A patch of protein surface that mixes exposed hydrophobic side chains with charged ones poses a double problem: a binder has to cover the first kind without stripping water from the second and leaving them unpaired. The target here, an aldolase from Alphaproteobacteria (possibly a single domain of it), presented such a patch on a largely helical surface, and the binder was a nanobody.

Target sequence: MSTFDDRERAHESKFALDAELRFKAEARRNRLLGEWAAGLLGKTGDEARTYALTVVSSDFDEPGEEDVFRKISADLAGKADEATIRARMAECRAEARRQILEEI

Starting nanobody: QVQLVESGGGVVQPGRSLRLSCAASGFTSSYYRMGWYRQAPGKQRELVASIYSRSGSTNYADSVKGRFTISRDNSKNTMYLQMNSLKPEDTAVYYCARIDLDTGEGIDVYFYWGQGTQVTVSS

A model of the two together, with the target as the first chain:
Amino acid sequence: MSTFDDRERAHESKFALDAELRFKAEARRNRLLGEWAAGLLGKTGDEARTYALTVVSSDFDEPGEEDVFRKISADLAGKADEATIRARMAECRAEARRQILEEI
Amino acid sequence: QVQLVESGGGVVQPGRSLRLSCAASGFTSSYYRMGWYRQAPGKQRELVASIYSRSGSTNYADSVKGRFTISRDNSKNTMYLQMNSLKPEDTAVYYCARIDLDTGEGIDVYFYWGQGTQVTVSS
């Protein structure tokens, strides 16, 4: 019996019940993903922040994780393959949920 | 200082209509969504309708499609919800909501809620 599994279920239940937390977690996920991708693109400082903002704002205007995936894939062509990008998206989702719950 | 002010709620008979208004003031972000949420006694707050600031695209809960229409008047910074063919199941407190994308260093979203307006549909 894993306490990690129990914590993950509790997180999922809280996000299912609270629309504000869902939107905050989605925005945070996209920021983290954009920061990761900006690093692979050699961006730092304000350039990295501006890039991450484009990832967050694109998803903010149009719902859907596949739109985010397509943007990241196009931007990282030759720097990360599809499997790497999808794995990172999953890591960012989990980390974003953790961060948001700790900040409450 | 930011503010959302709802109006237009009331008690009506089934089949009648109401129009809710939400006046927004003090907001500076150009990246935002607005919408109407509702909460019936003992239930979770649920999205009813939303409208995106840039695209103007709308979204509706299945339970209200074809009966409710969200719209906005940007010259007045006011959003509306036209509620037609009201049913007892529509009875709830209706909240105006605005979700801003903060484009500063933090890059985060912030929620703003109005006080809510009661809509009661009963025979």

All structures and binding effects were predicted by a model, and experiments might show otherwise. Residues are numbered sequentially along each chain, without an antibody numbering scheme, and every edit was made in the binder.

The first variant carried I107→T in CDR3, where the isoleucine lay against target R31, L53 and V56. Computed binding went down. Threonine only grazed target A27, R31 and L53, and binder I99 and V109 lost their packing on target F23 and A27, respectively. A smaller, polar side chain probably covered this nonpolar stretch poorly. The starting design was kept.

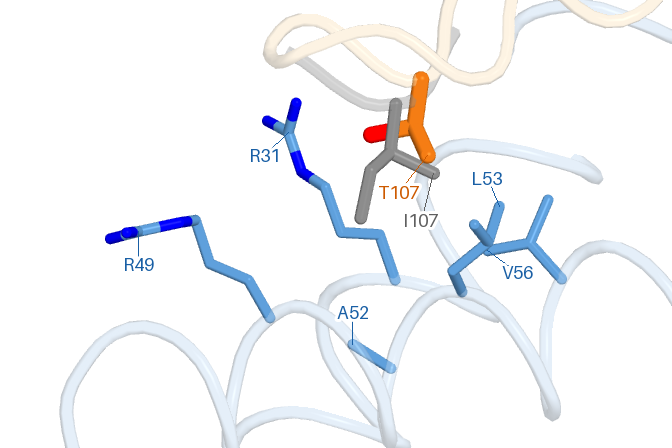
I107→T beside target R31, L53 and V56, with the old side chain in gray, the new one in orange and target residues in blue. These views use one predicted model apiece and draw its polar contacts as dashes; the discussion ignores those that don't recur across predictions.

Next, Y52→I in CDR2 was combined with G106→Y and F111→L in CDR3. Y52 had rested on target D61, E62 and P63, the G106 backbone had hydrogen-bonded to target R31, and F111 had covered target A19, E20 and F23. The calculation favored this variant, which became the best design so far. I52 kept target D61 and P63, L111 kept target A19 and E20, Y106 found no steady partner, and binder W113 lost its hydrogen bond to target E20. These losses did not explain the gain, and no single edit could be credited.

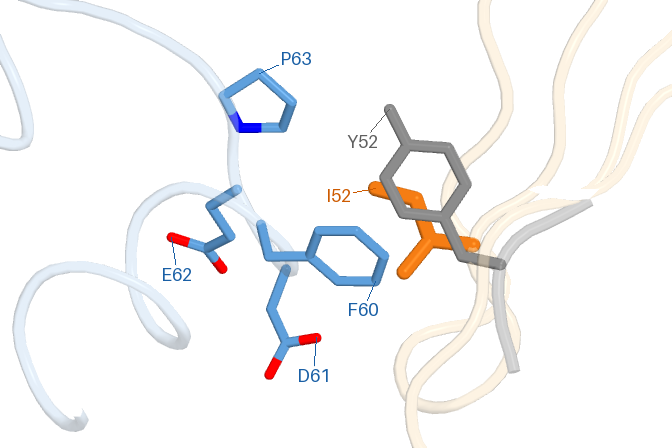
Y52→I with target F60, D61, E62 and P63.

On that background, Y110→K replaced a CDR3 tyrosine that only brushed target E20 and K24. The edit was disfavored by the calculation and dropped. Lysine made no lasting contact, and its neighbor V109 came away from target A27 and F60. The tyrosine may therefore have helped to position the loop.

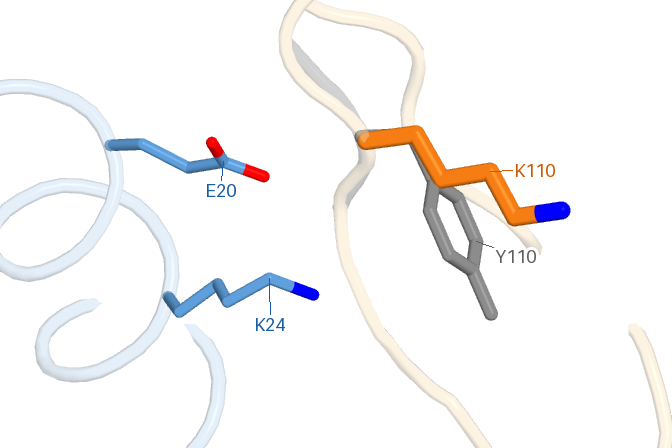
Y110→K with target E20 and K24.

In CDR1, R33→W changed an arginine that lay against target F60. Computed binding fell sharply. The model could not place the nanobody reliably, so there were no new contacts to interpret. Possibly the rigid indole did not fit where a flexible side chain had.

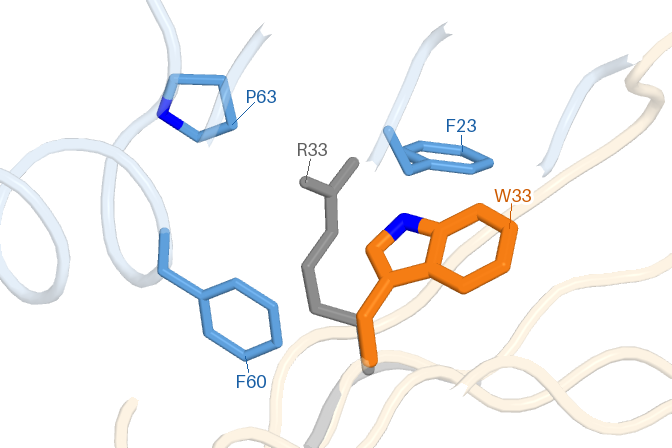
R33→W, overlaid on the earlier design's pose, with target F23, F60 and P63.

The adjacent edit, Y32→V, removed a ring that made only glancing contact with target F60. Computed binding went up, and the variant became the best design so far. Valine touched the target just as lightly, but binder Y31 gained packing on target F60 and D61, and binder R33 formed a salt bridge with target E26, although binder V109 lost target A27. The benefit was probably indirect, with the smaller residue letting CDR1 settle differently.

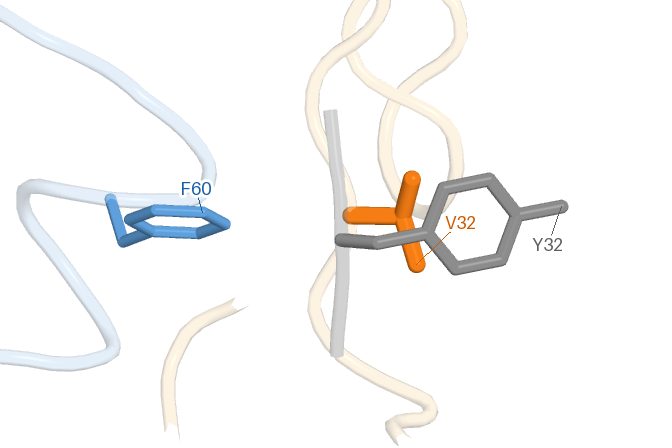
Y32→V with target F60.

R33→F, Y110→K and L111→W were then made together. R33 had paired with target E26, packed on F60 and hydrogen-bonded to the backbone of D59 and F60. Y110 had brushed target E20 and K24, while L111 had rested on target A19 and E20, with a backbone hydrogen bond to the latter. The calculation strongly disfavored the set. No dependable pose emerged; losing the arginine's polar bonds was one plausible cause among several.

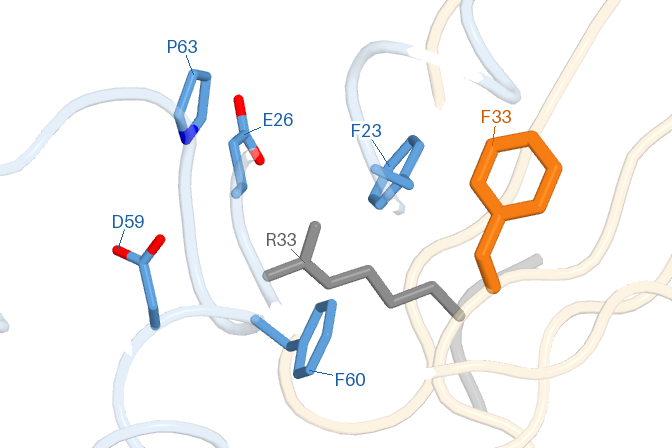
R33→F with target F23, E26, D59 and F60.

Another variant joined R33→I to the reversions I52→Y and L111→F. The arginine had engaged target E26, D59 and F60, the isoleucine target D61 and P63, and the leucine target A19 and E20. Computed binding declined. I33 packed on target F23 and F60, and both restored rings widened their contacts, but binder Y31 and R54 stopped packing on target D61. The added nonpolar contact apparently did not make up for these losses and the missing arginine bonds.

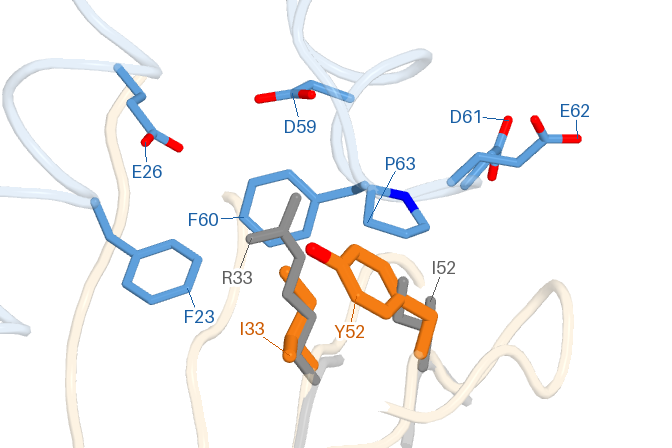
I52→Y and R33→I with target F23, E26, F60, D61 and P63.

Y31→N, I99→N and Y110→R followed. Y31 had covered target S57, F60 and D61, I99 had spanned target F23 and F60, and Y110 had skimmed target E20 and K24. Computed binding dropped steeply. N31 hydrogen-bonded to target S57, N99 still touched both phenylalanines, R110 had no stable partner, and binder L111 lost its backbone bond to target E20. Polar amides were probably poor cover for aromatic rings, though the three effects could not be separated.

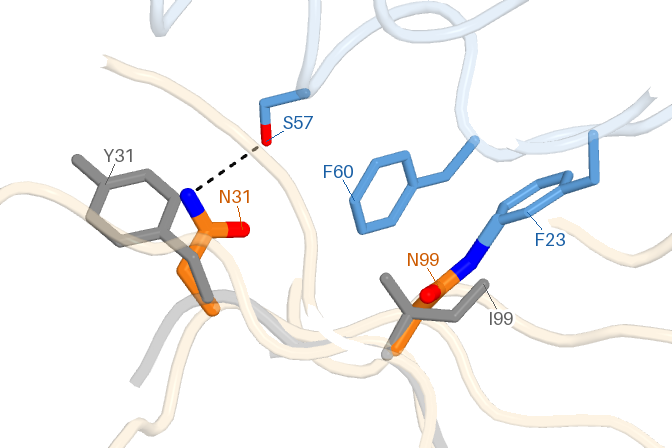
Y31→N and I99→N with target F23, S57 and F60, the old binder overlaid on the new pose.

The next edits were I52→R, I99→F and L111→F, at residues that had touched the target pairs D61 and P63, F23 and F60, and A19 and E20, respectively. This variant was heavily disfavored by the calculation. R52 kept the same partners without forming a salt bridge, F99 held only target F23, and F111 moved to target E20 and K24. New contacts elsewhere, including binder R33 on target F23, did not compensate. The larger side chains may have disturbed the fit around target F60.

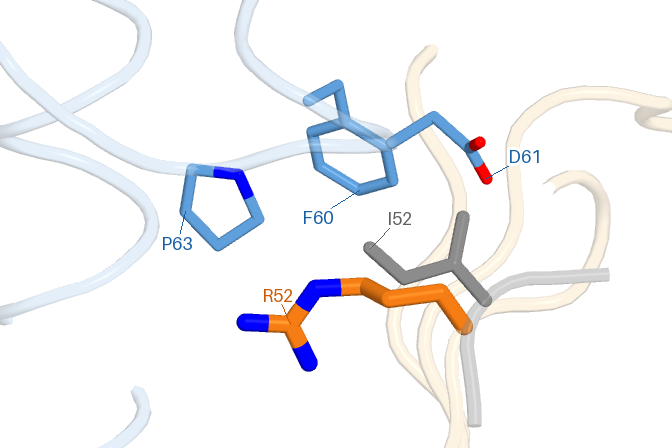
I52→R with target F60, D61 and P63.

R33→E came with S55→R and Y110→F. R33 had bonded to target E26, D59 and F60, S55 in CDR2 had hydrogen-bonded to the backbone of target D61, and Y110 had grazed target E20 and K24. Computed binding went far down. E33 and R55 scarcely reached target F60 and D61, respectively, F110 made no steady contact, and binder Y31 lost all its packing. Repulsion between the new glutamate and target E26 was a likely contributor.

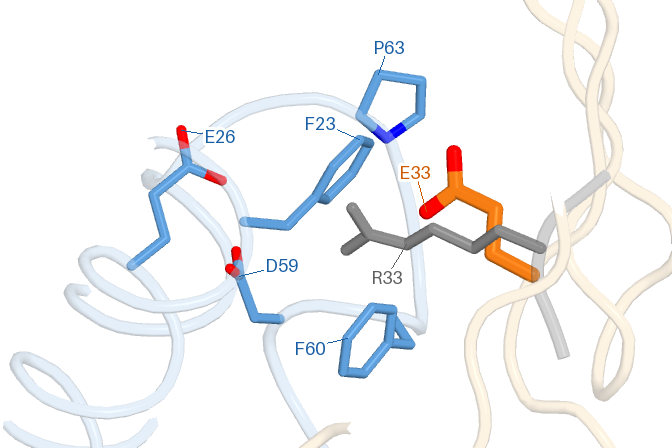
R33→E with target F23, E26, D59 and F60.

Y31→F, R33→H and L101→Y altered three residues around target F60. Y31 had also touched target S57 and D61, R33 target E26 and D59, and L101 in CDR3 target V56 and S57. The calculation disfavored the combination by a wide margin. With no trustworthy pose, the loss could not be traced to a particular contact or edit.

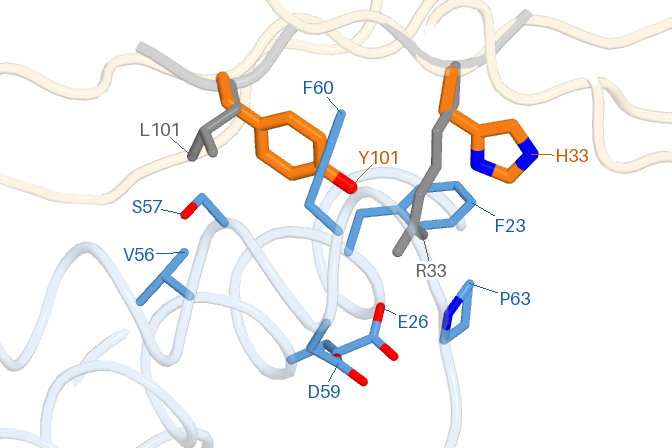
R33→H and L101→Y, overlaid on the earlier design's pose, with target E26, V56, S57 and F60.

Then came V32→W, R33→T and L111→F. V32 had brushed target F60, R33 had held target E26, D59 and F60, and L111 had lain on target A19 and E20. Computed binding was lower. W32 and T33 only skimmed target F60, while F111 added target F23. Elsewhere, gains included a salt bridge from binder D108 to target R28, but binder G104 lost its bond to target R49. Threonine was probably too short to replace the arginine's interactions.

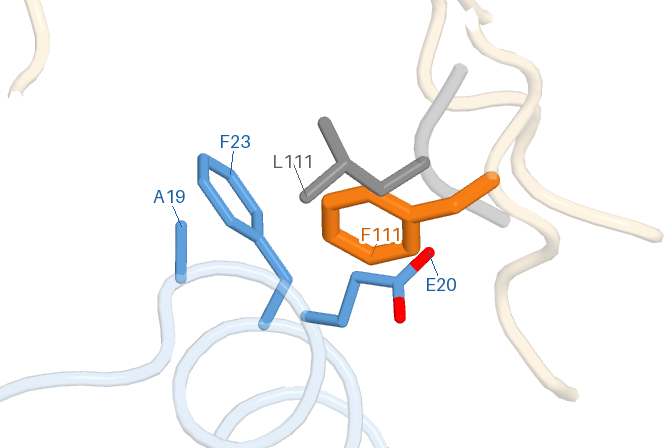
L111→F with target A19, E20 and F23.

A further variant combined S55→K, I107→F and Y110→D. S55 had bonded to the backbone of target D61, I107 had packed on target R31, L53 and V56 with a backbone bond to R31, and Y110 had grazed target E20 and K24. The result was a large fall in computed binding. F107 reached target R49 and A52 as well, and K55 lay against target D61, but the hydrogen bonds from binder positions 55, 107 and 111 disappeared. D110 sat near the like charge of target E20, so repulsion and lost bonds may have outweighed the wider packing.

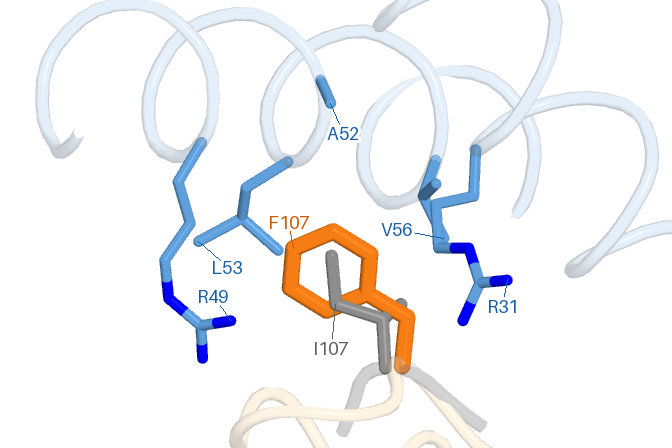
I107→F with target R31, R49, A52, L53 and V56.

G104→D added a side chain to a CDR3 glycine whose backbone hydrogen-bonded to target R49. Computed binding was essentially unchanged, and the glycine was retained. Aspartate kept the same bond and formed no salt bridge, suggesting that this contact depended mainly on the backbone.

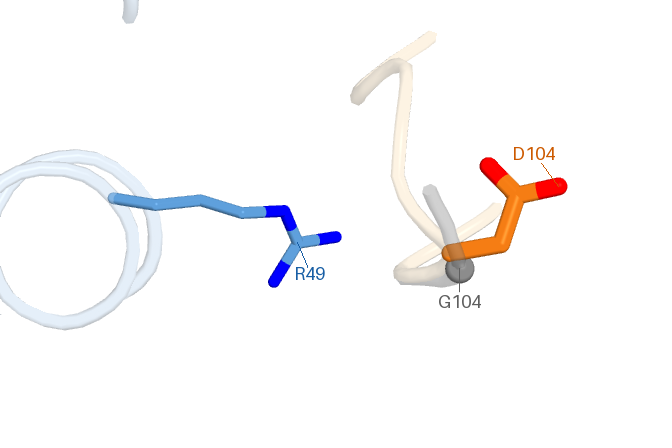
G104→D with target R49.

I107→L moved the branch point of the side chain lying on target R31, L53 and V56. The calculation was about neutral, so isoleucine stayed. Leucine kept those partners and added target A52, while the backbone bond to target R31 passed to binder Y106. Either aliphatic residue seemed able to cover this surface.

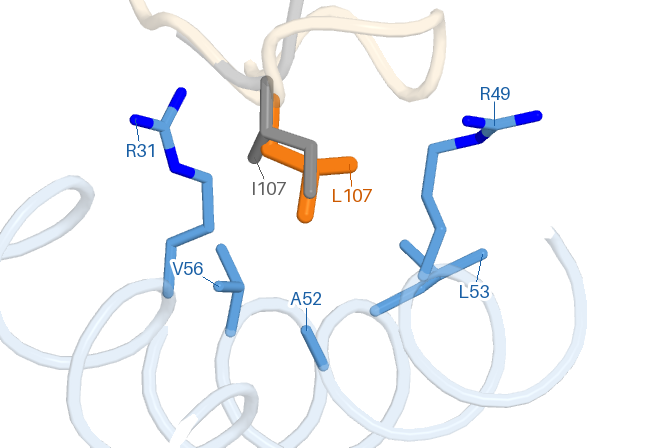
I107→L with target R31, A52, L53 and V56.

Y31→N and V32→A in CDR1 were paired with R54→W in CDR2. Y31 had covered target S57, F60 and D61, V32 had brushed target F60, and R54 had formed a salt bridge with target D61. The variant was strongly disfavored by the calculation. The nanobody shifted, N31 and A32 hardly touched target F60, and W54 had no steady partner. Binder R33 and S55 also lost their bonds to target E26 and D61, respectively. Removing both a ring and a charge near target D61 probably loosened the two loops.

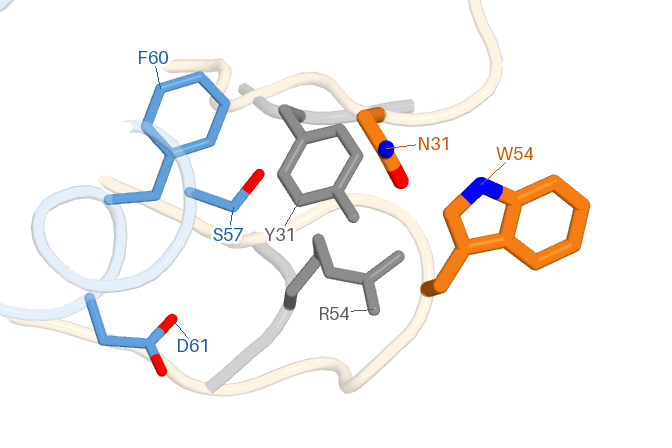
Y31→N and R54→W with target S57, F60 and D61.

L101→Y was tried alone, at the leucine resting on target V56, S57 and F60. Computed binding went down markedly. No reliable pose was found, perhaps because the space was too tight for a phenol ring. This edit could by itself have accounted for the loss when it accompanied Y31→F and R33→H, although that did not show those two to be harmless.

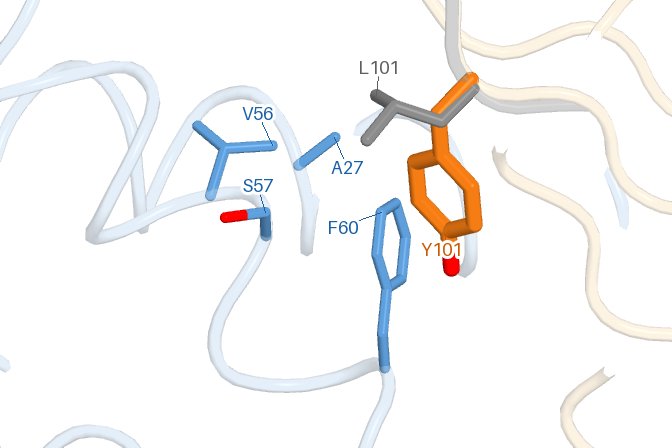
L101→Y with target A27, V56, S57 and F60.

V109→E changed a CDR3 valine that packed on target F23, K24 and F60 and made a backbone hydrogen bond to K24. The calculation disfavored it severely. The complex could not be modelled with confidence, but burying a carboxylate beside two phenylalanines would be expected to cost more than the nearby lysine could repay.

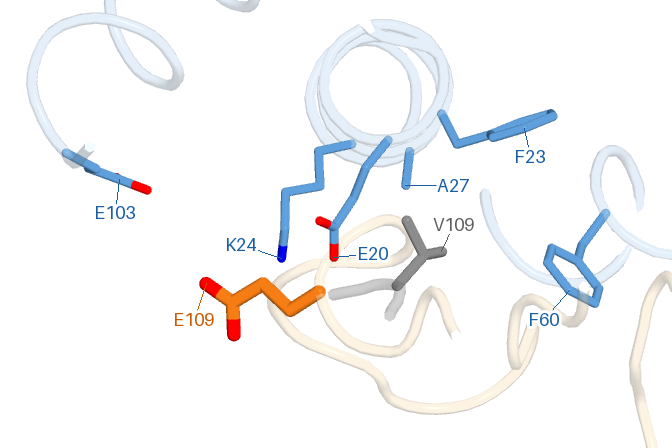
V109→E, overlaid on the earlier design's pose, with target E20, F23, K24 and F60.

The best design overall was thus the one carrying Y32→V, Y52→I, G106→Y and F111→L. Its computed binding was far better than that of the start, and its interface was predicted with moderate confidence.

Final nanobody: QVQLVESGGGVVQPGRSLRLSCAASGFTSSYVRMGWYRQAPGKQRELVASIISRSGSTNYADSVKGRFTISRDNSKNTMYLQMNSLKPEDTAVYYCARIDLDTGEYIDVYLYWGQGTQVTVSS

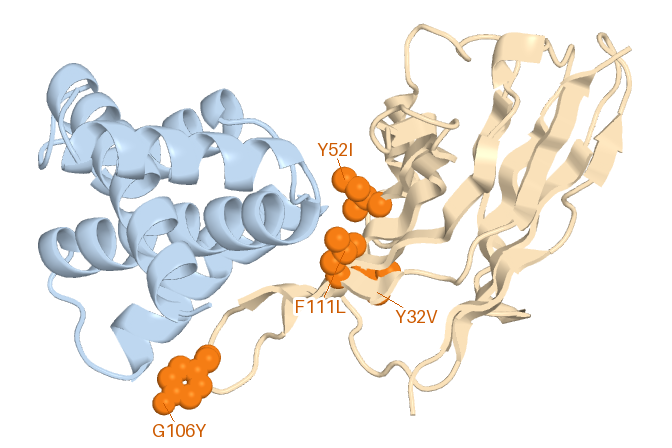
The final complex, with the target in pale blue, the binder in pale orange and side chains that differ from the start as orange spheres.

Against this target, the predictions favored an aliphatic core in CDR3: binder I99 and V109 over target F23 and F60, L101 over target V56, S57 and F60, and isoleucine or leucine at 107 over target L53 and V56. Beside that core, they favored binder Y31 against target F60 and D61, and an arginine at 33 reaching target E26 and the backbone of D59 and F60. Every variant lacking that arginine fared worse, although only tryptophan was tested alone. At the rim, the preferred design paired binder R54 with target D61 and binder D108 with target K24, and met target R31 and R49 with its CDR3 backbone.

The predictions also preferred valine to tyrosine at binder position 32 and tyrosine to lysine at 110, apparently through effects on neighboring residues. They argued against polar or charged side chains in the core, against tyrosine at 101, and against trading salt bridges and hydrogen bonds for bulkier rings that merely touched more of the target.